Researcher: The target is olivetolic acid cyclase from Cannabis sativa: MAVKHLIVLKFKDEITEAQKEEFFKTYVNLVNIIPAMKDVYWGKDVTQKNKEEGYTHIVEVTFESVETIQDYIIHPAHVGFGDVYRSFWEKLLIFDYTPRK

The starting binder is a nanobody, numbered sequentially along its chain: DVQLVESGGGLVQPGGSLRLSCAASESLSNFLMMAWYRQGPGEQRELVAVITLTLITKYADSVKGRFTISRDNAKNMVYLLMSNLRPEDTAVYYCNRFYGGPWGQGTQVTVSS

Backbone model:
């Protein structure tokens, strides 16, 4: 059953736009390295209805199942991405859900 | 497709310095994270240092403060400046994309008196 992995994030104030672009370009490229990852998208909040919370960006990844998310979590490329980039974000909100109608 | 050629290795005494070079056959701006790895005798290849396109660096604990990774995207070069070398730094050193392949021949670094 397909699962959507959502990452809503707030960058630290000192992170530049060029660094944010690098962050997302590098994250999206993990699709080419980590077989479990499908259909990666990201974007900036366009309506800003929750701007006081400070979150500005979202990433969406599709996985074939909850089990394949675990494969992604432990994959050395994902771990290495975190090692390089964890200092960029102030906070994250993560949801994993199976789409329903 | 992409070829990476390592150079600059050699024999050096403990406490010495070497600068390794990595020449890429394509523009480095096509590679987000570049890395140096090393493989000692009978050991697995290990990550030594990483540099991103915007010049963020990370190092293995064993080399922090002694090694410096850098890149020159205009010249398609990645470098590893190695200072205060120790015998345990003896290895074949490789450059590559972060979790990429194929591997080049590497360059041998030998630290001994």
């Amino acid at each position: 059953m397909a699962v959507k992995h959502l990452i809503v994030l707030k960058f630290k104030d000192e992170i530049t736009e060029a660094q944010k672009e690098e962050f997302f370009k590098t994250y999206v490229n993990l699709v080419n390295i980590i077989p479990a990852m499908k259909d990666v998208y990201w974007g900036k909040d366009v309506t800003q209805k929750n701007k006081e919370e400070g979150y500005t960006h979202i990433v969406e990844v599709t996985f074939e199942s909850v089990e394949t998310i675990q494969d992604y979590i432990i994959h050395p490329a994902h771990v290495g991405f975190g090692d390089v980039y964890r200092s960029f974000w102030e906070k994250l909100l993560i949801f994993d859900y199976t789409p329903r109608k | 497709d992409v070829q990476l050629v390592e150079s600059g290795g050699g024999l050096v005494q403990p406490g010495g310095s070497l600068r390794l070079s990595c020449a890429a056959s394509e523009s480095l701006s096509n590679f987000l994270m570049m890395a140096w790895y090393r493989q000692g005798p009978g050991e697995q290849r290990e990550l030594v240092a990483v540099i991103t396109l915007t010049l963020i660096t990370k190092y293995a604990d064993s080399v922090k403060g002694r090694f410096t990774i850098s890149r020159d995207n205009a010249k398609n070069m990645v470098y590893l400046l190695m200072s205060n070398l120790r015998p345990e730094d003896t290895a074949v050193y490789y450059c590559n994309r972060f979790y990429g392949g194929p591997w080049g021949q590497g360059t041998q670094v030998t630290v001994s008196s």

Where does it sit?

Modeller: On a helical face, spanning target residues Q19 to I33 and P76 to F88. The nanobody's CDR1 rests on target K25, T26, N29 and V84. CDR2 hydrogen-bonds to E22 and D83, and CDR3 lies against P76, A77 and G80. All structures and effects here are computed predictions, with no laboratory measurement behind them. Each round is compared with the parent sequence, the best design so far.

Researcher: What about N to G at position 30 with T to Q at 54?

Modeller: The predicted effect is strongly negative, and no reliable pose emerges. Binder N30 in CDR1 has no lasting contact, while T54 in CDR2 hydrogen-bonds to target E22. Either substitution could be responsible.

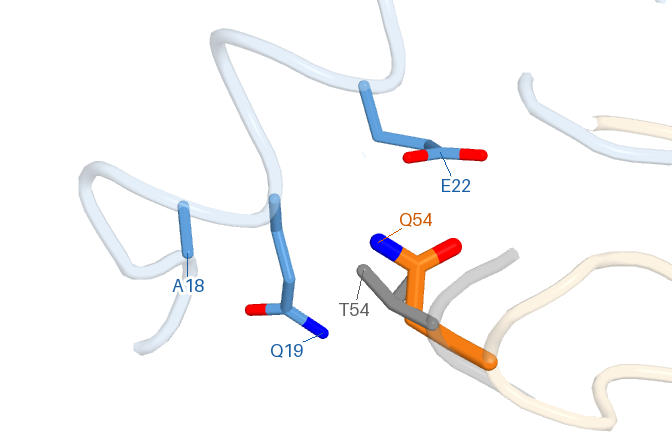
T to Q at binder position 54 near target A18, Q19 and E22, with the old side chain gray, the new one orange and target residues blue. Here and below, any dashes link polar atoms that lie close in one sampled model; only those that persist from model to model count as bonds in the text.

Researcher: M to Y at position 33 and Y to E at 99?

Modeller: The calculation heavily disfavors them and cannot place the nanobody confidently. Binder M33 lies against target T26 and V84, and binder Y99 covers target P76 and A77. A rigid ring may crowd the first spot, and a charge probably suits the nonpolar second one poorly.

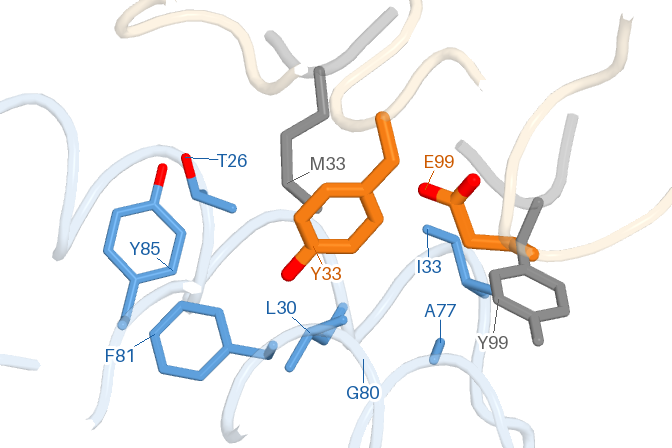
M to Y at 33 and Y to E at 99, near target T26, A77 and Y85.

Researcher: M to Y at position 33 again, with T to R at 54?

Modeller: This is expected to hurt badly, and the pose is uncertain. Arginine could in principle pair with target E22, but it replaces a threonine already bonded there, and the ring at binder position 33 may again be too bulky.

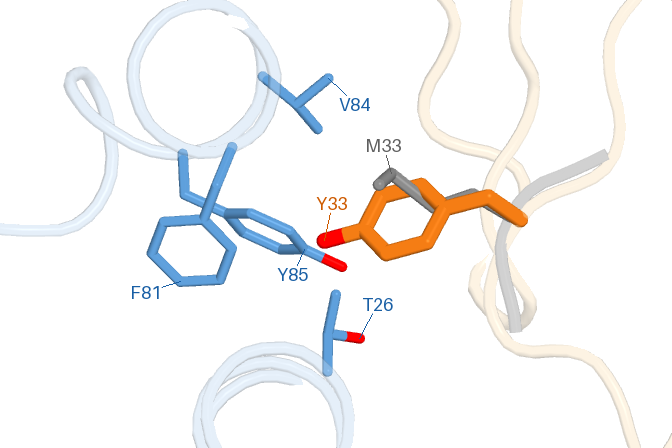
M to Y at 33, overlaid on the parent's pose beside target T26, V84 and Y85.

Researcher: L to I at position 28 and T to N at 52?

Modeller: The predicted effect is sharply negative, with no dependable pose. Binder L28 makes no steady contact, whereas T52 hydrogen-bonds to target E22. Losing that bond may matter in this parent, but so might a reshaped CDR1.

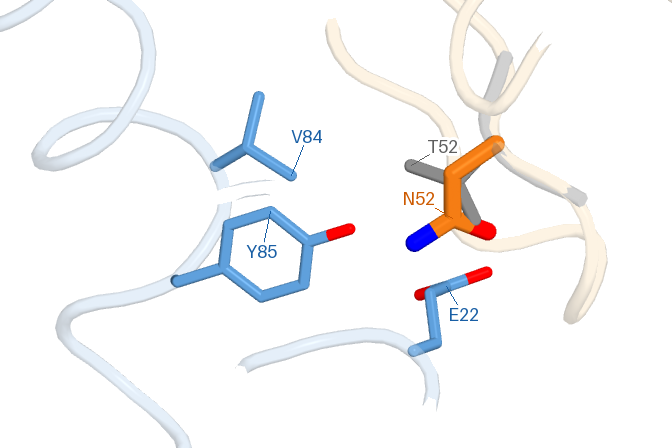
T to N at 52, overlaid on the parent's pose near target E22, V84 and Y85.

Researcher: And N to G at position 30 with T to N at 52?

Modeller: Strongly disfavored by the calculation, again without a settled pose. The threonine bonded to target E22 is replaced, and glycine may loosen CDR1. Neither substitution appears alone, so the cause stays open.

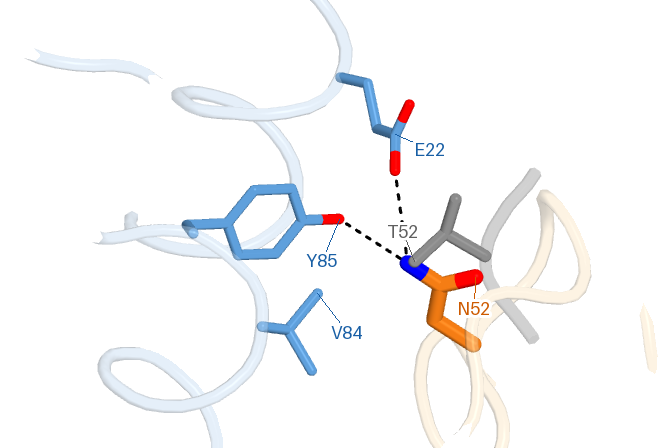
T to N at 52 with target E22, V84 and Y85.

Researcher: F to Y at position 98 and G to Q at 100?

Modeller: The predicted effect is positive, and this becomes the parent sequence. In CDR3, F98 only lay against target G80. Tyrosine keeps that, adds A77, and hydrogen-bonds to the backbone of target A77 and F81. Where glycine had no steady contact, Q100 hydrogen-bonds to target N29 and leans on I33, which binder Y99 now reaches too. The loop thus spans both helical stretches.

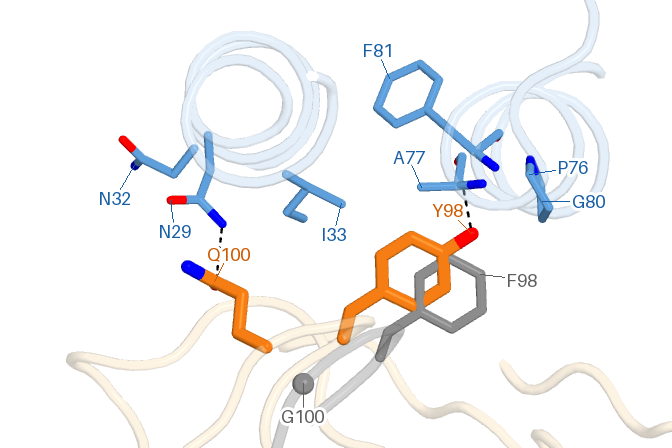
F to Y at 98 and G to Q at 100, among target N29, I33, A77 and F81.

Researcher: Y to F at position 98 with G to E at 101?

Modeller: That is expected to hurt. Phenylalanine still touches target A77 and G80 but has no hydroxyl for the backbone bonds. Binder Y99 also loses target I33, and binder Q100 its bond to N29. Like the glycine before it, E101 finds no steady partner.

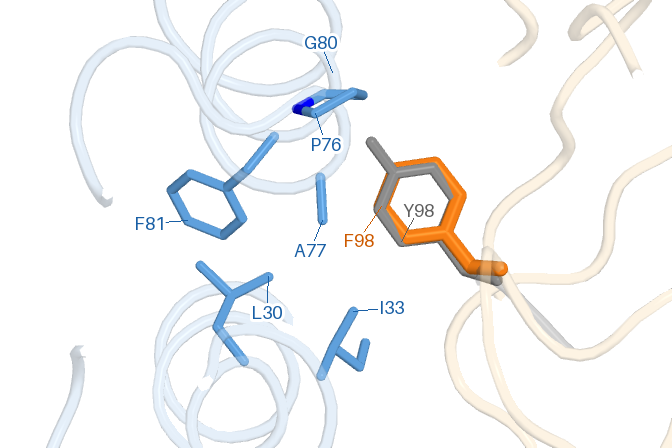
Y to F at 98 beside target A77, G80 and F81.

Researcher: M to F at position 33 and T to Y at 52?

Modeller: The calculation disfavors this by a wide margin and yields no trustworthy pose. Two rings replace a flexible methionine and a small threonine bonded to target E22, so crowding is plausible. Every aromatic tried at binder position 33 fares badly, though always alongside another substitution.

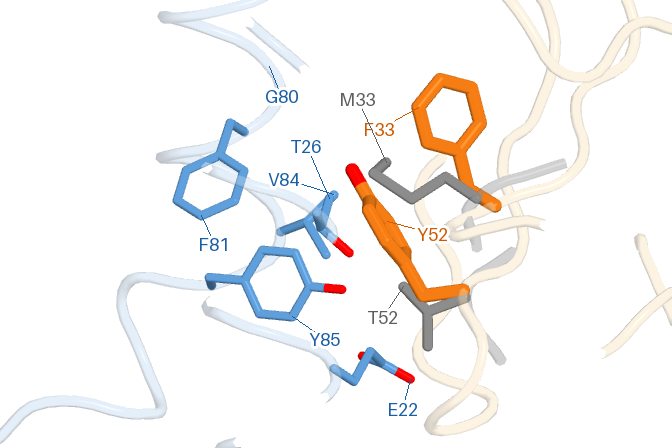
T to Y at 52 and M to F at 33, overlaid on the parent's pose near target E22, T26 and V84.

Researcher: Y to F at position 99 and Q to G at 100?

Modeller: The predicted effect is negative. Binder F99 holds target P76 and A77 but not I33, and glycine gives up the glutamine's contacts with target N29 and I33. Binder Y98 loses its backbone bonds as well, suggesting that these CDR3 residues position one another.

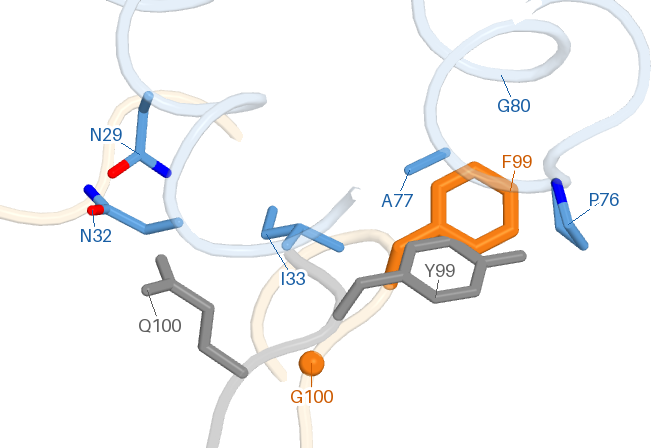
Y to F at 99 and Q to G at 100, near target N29, I33 and P76.

Researcher: L to F at position 32 with Y to F at 99?

Modeller: They are expected to hurt. Binder F32 adds target E22 to the leucine's contact with K25, although a ring offers those charged groups no hydrogen bond. Binder F99 again misses target I33.

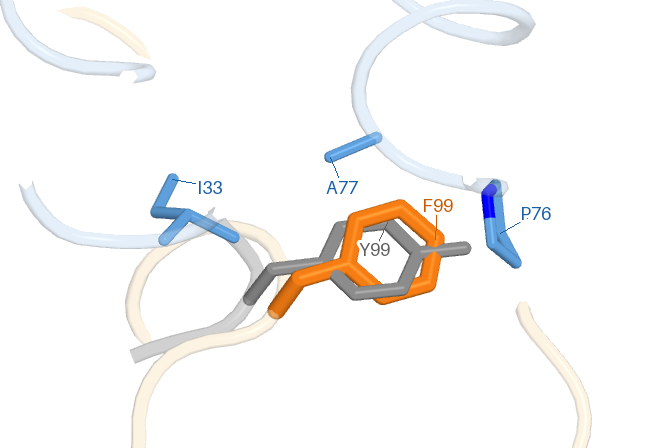
Y to F at 99 with target I33, P76 and A77.

Researcher: Y to F at both positions 98 and 99?

Modeller: This is disfavored by the calculation. Only two hydroxyls are removed, yet the bonds to the backbone of target A77 and F81 go, as does binder position 99's contact with target I33. At least one hydroxyl therefore appears to matter.

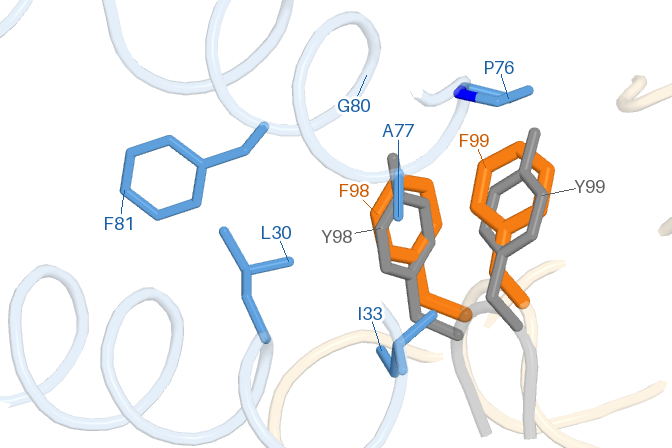
Y to F at 98 and 99, beside target I33, A77 and F81.

Researcher: L to T at position 32 and K to R at 58?

Modeller: These are expected to help, and both pass into the parent sequence. Binder L32 touched only target K25 in the outgoing parent. Threonine touches E22 too and hydrogen-bonds to T26, a sensible match for this polar patch. In CDR2, K58 just rested on target V84, whereas arginine also forms a salt bridge with D83 and bonds to its backbone. Binder T52 packs against target E22, while binder Y98 slips off G80. The credit cannot be divided between the substitutions.

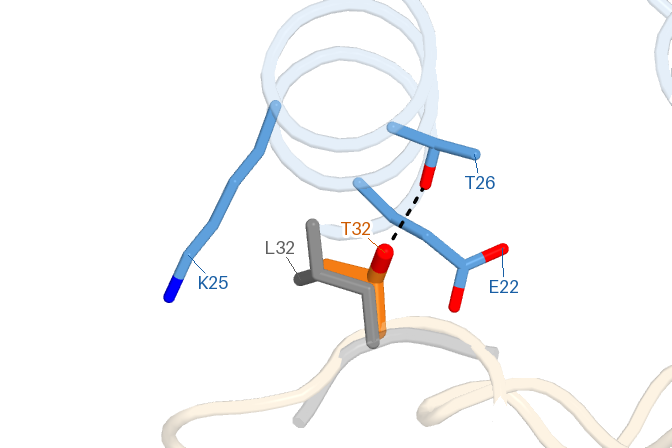
L to T at 32 beside target E22, K25 and T26.

Researcher: T to N at position 52 with T to Q at 54?

Modeller: The calculation favors the pair, so it carries forward. Binder N52 leaves target E22 to lie against V84 and Y85. The longer Q54 hydrogen-bonds to both target Q19 and E22 and reaches F88, which binder I56 lets go. Binder M33 gains target V84 and Y85, and binder N30 a backbone bond to target K25.

Both substitutions belonged to heavily disfavored pairs earlier. They may need each other or the updated parent, or their earlier companions may have been the trouble.

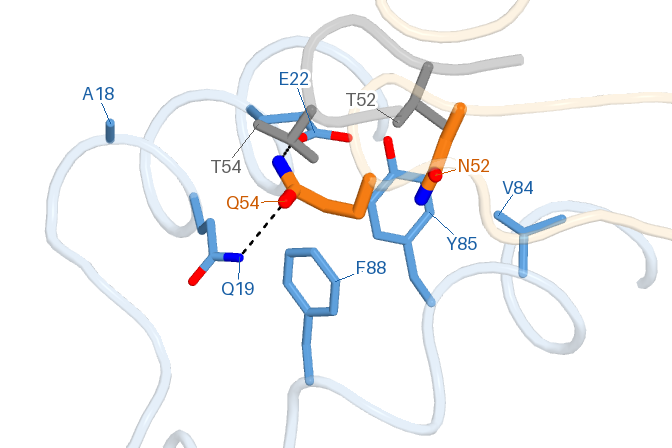
T to Q at 54 and T to N at 52, among target Q19, E22, Y85 and F88.

Researcher: I to S at position 56 and Y to E at 99?

Modeller: The predicted effect is severely negative, with no convincing pose. Binder I56 covers target V84, and binder Y99 covers target I33, P76 and A77. A small polar residue and an acid are probably poor replacements on these nonpolar surfaces.

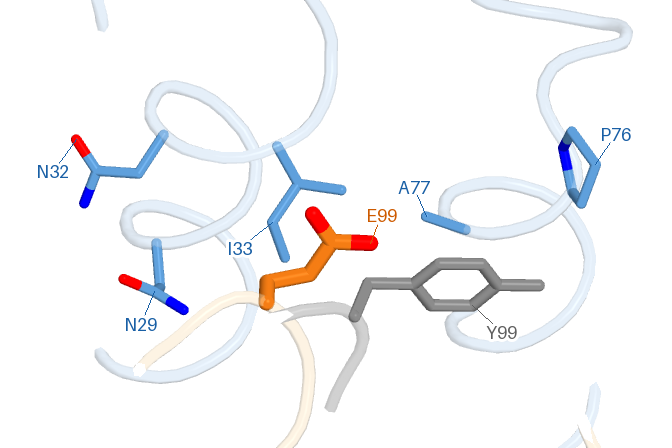
Y to E at 99, overlaid on the parent's pose near target I33, P76 and A77.

Researcher: T to S at position 32 and Y to S at 98?

Modeller: This is expected to hurt greatly, and the placement becomes unreliable. Both serines keep a hydroxyl, but binder position 32 loses a methyl near target E22 and K25. At binder position 98, serine is probably too short to reach the target backbone at A77 and F81.

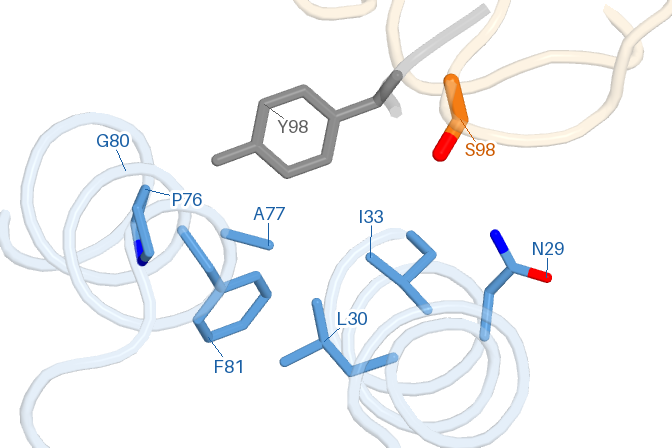
Y to S at 98, overlaid on the parent's pose near target A77, G80 and F81.

Researcher: Y to G at position 98 and Y to I at 99?

Modeller: The calculation strongly disfavors it, leaving no credible pose. Glycine removes the side chain bonded to target A77 and F81, and isoleucine, though nonpolar, may not stretch from target I33 to P76 as tyrosine does.

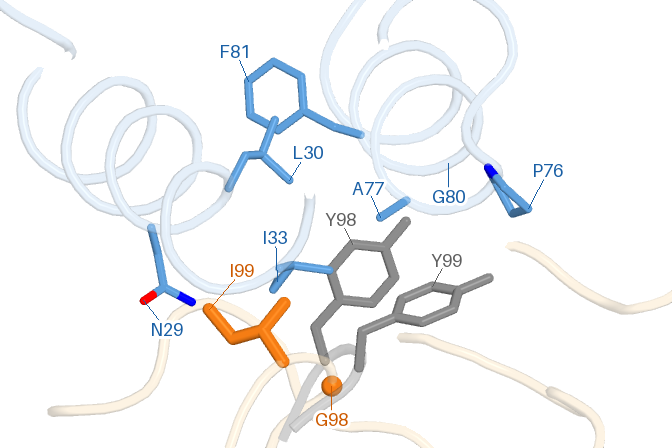
Y to I at 99 and Y to G at 98, overlaid on the parent's pose near target I33, P76 and F81.

Researcher: Which design comes out best overall?

Modeller: The one combining T32, N52, Q54, R58, Y98 and Q100, which is predicted to be far better than the start and has a confidently modelled interface: DVQLVESGGGLVQPGGSLRLSCAASESLSNFTMMAWYRQGPGEQRELVAVINLQLITRYADSVKGRFTISRDNAKNMVYLLMSNLRPEDTAVYYCNRYYQGPWGQGTQVTVSS

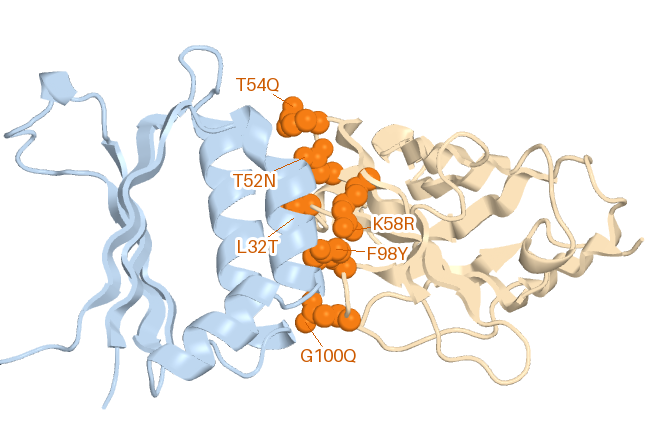
The whole final complex, with the target pale blue, the binder pale orange and side chains that differ from the start as orange spheres.

Researcher: So what does this target want from a binder?

Modeller: The predictions favor nonpolar contact bordered by well-placed hydrogen bonds. In CDR3, they favor tyrosine at 98 for the backbone of target A77 and F81, tyrosine at 99 across I33, P76 and A77, and glutamine at 100 for N29. Around target V84 and Y85, they favor binder M33, N52 and I56. On the polar rim, binder T32 pairs with target T26, binder Q54 and the L53 backbone with E22, and binder R58 with D83.

They argue against rings at binder position 33, an acid at 99, and shrinking either tyrosine or removing its hydroxyl. All of this comes from paired substitutions, and positions 52 and 54 show that a residue disfavored in one combination can be favored in another.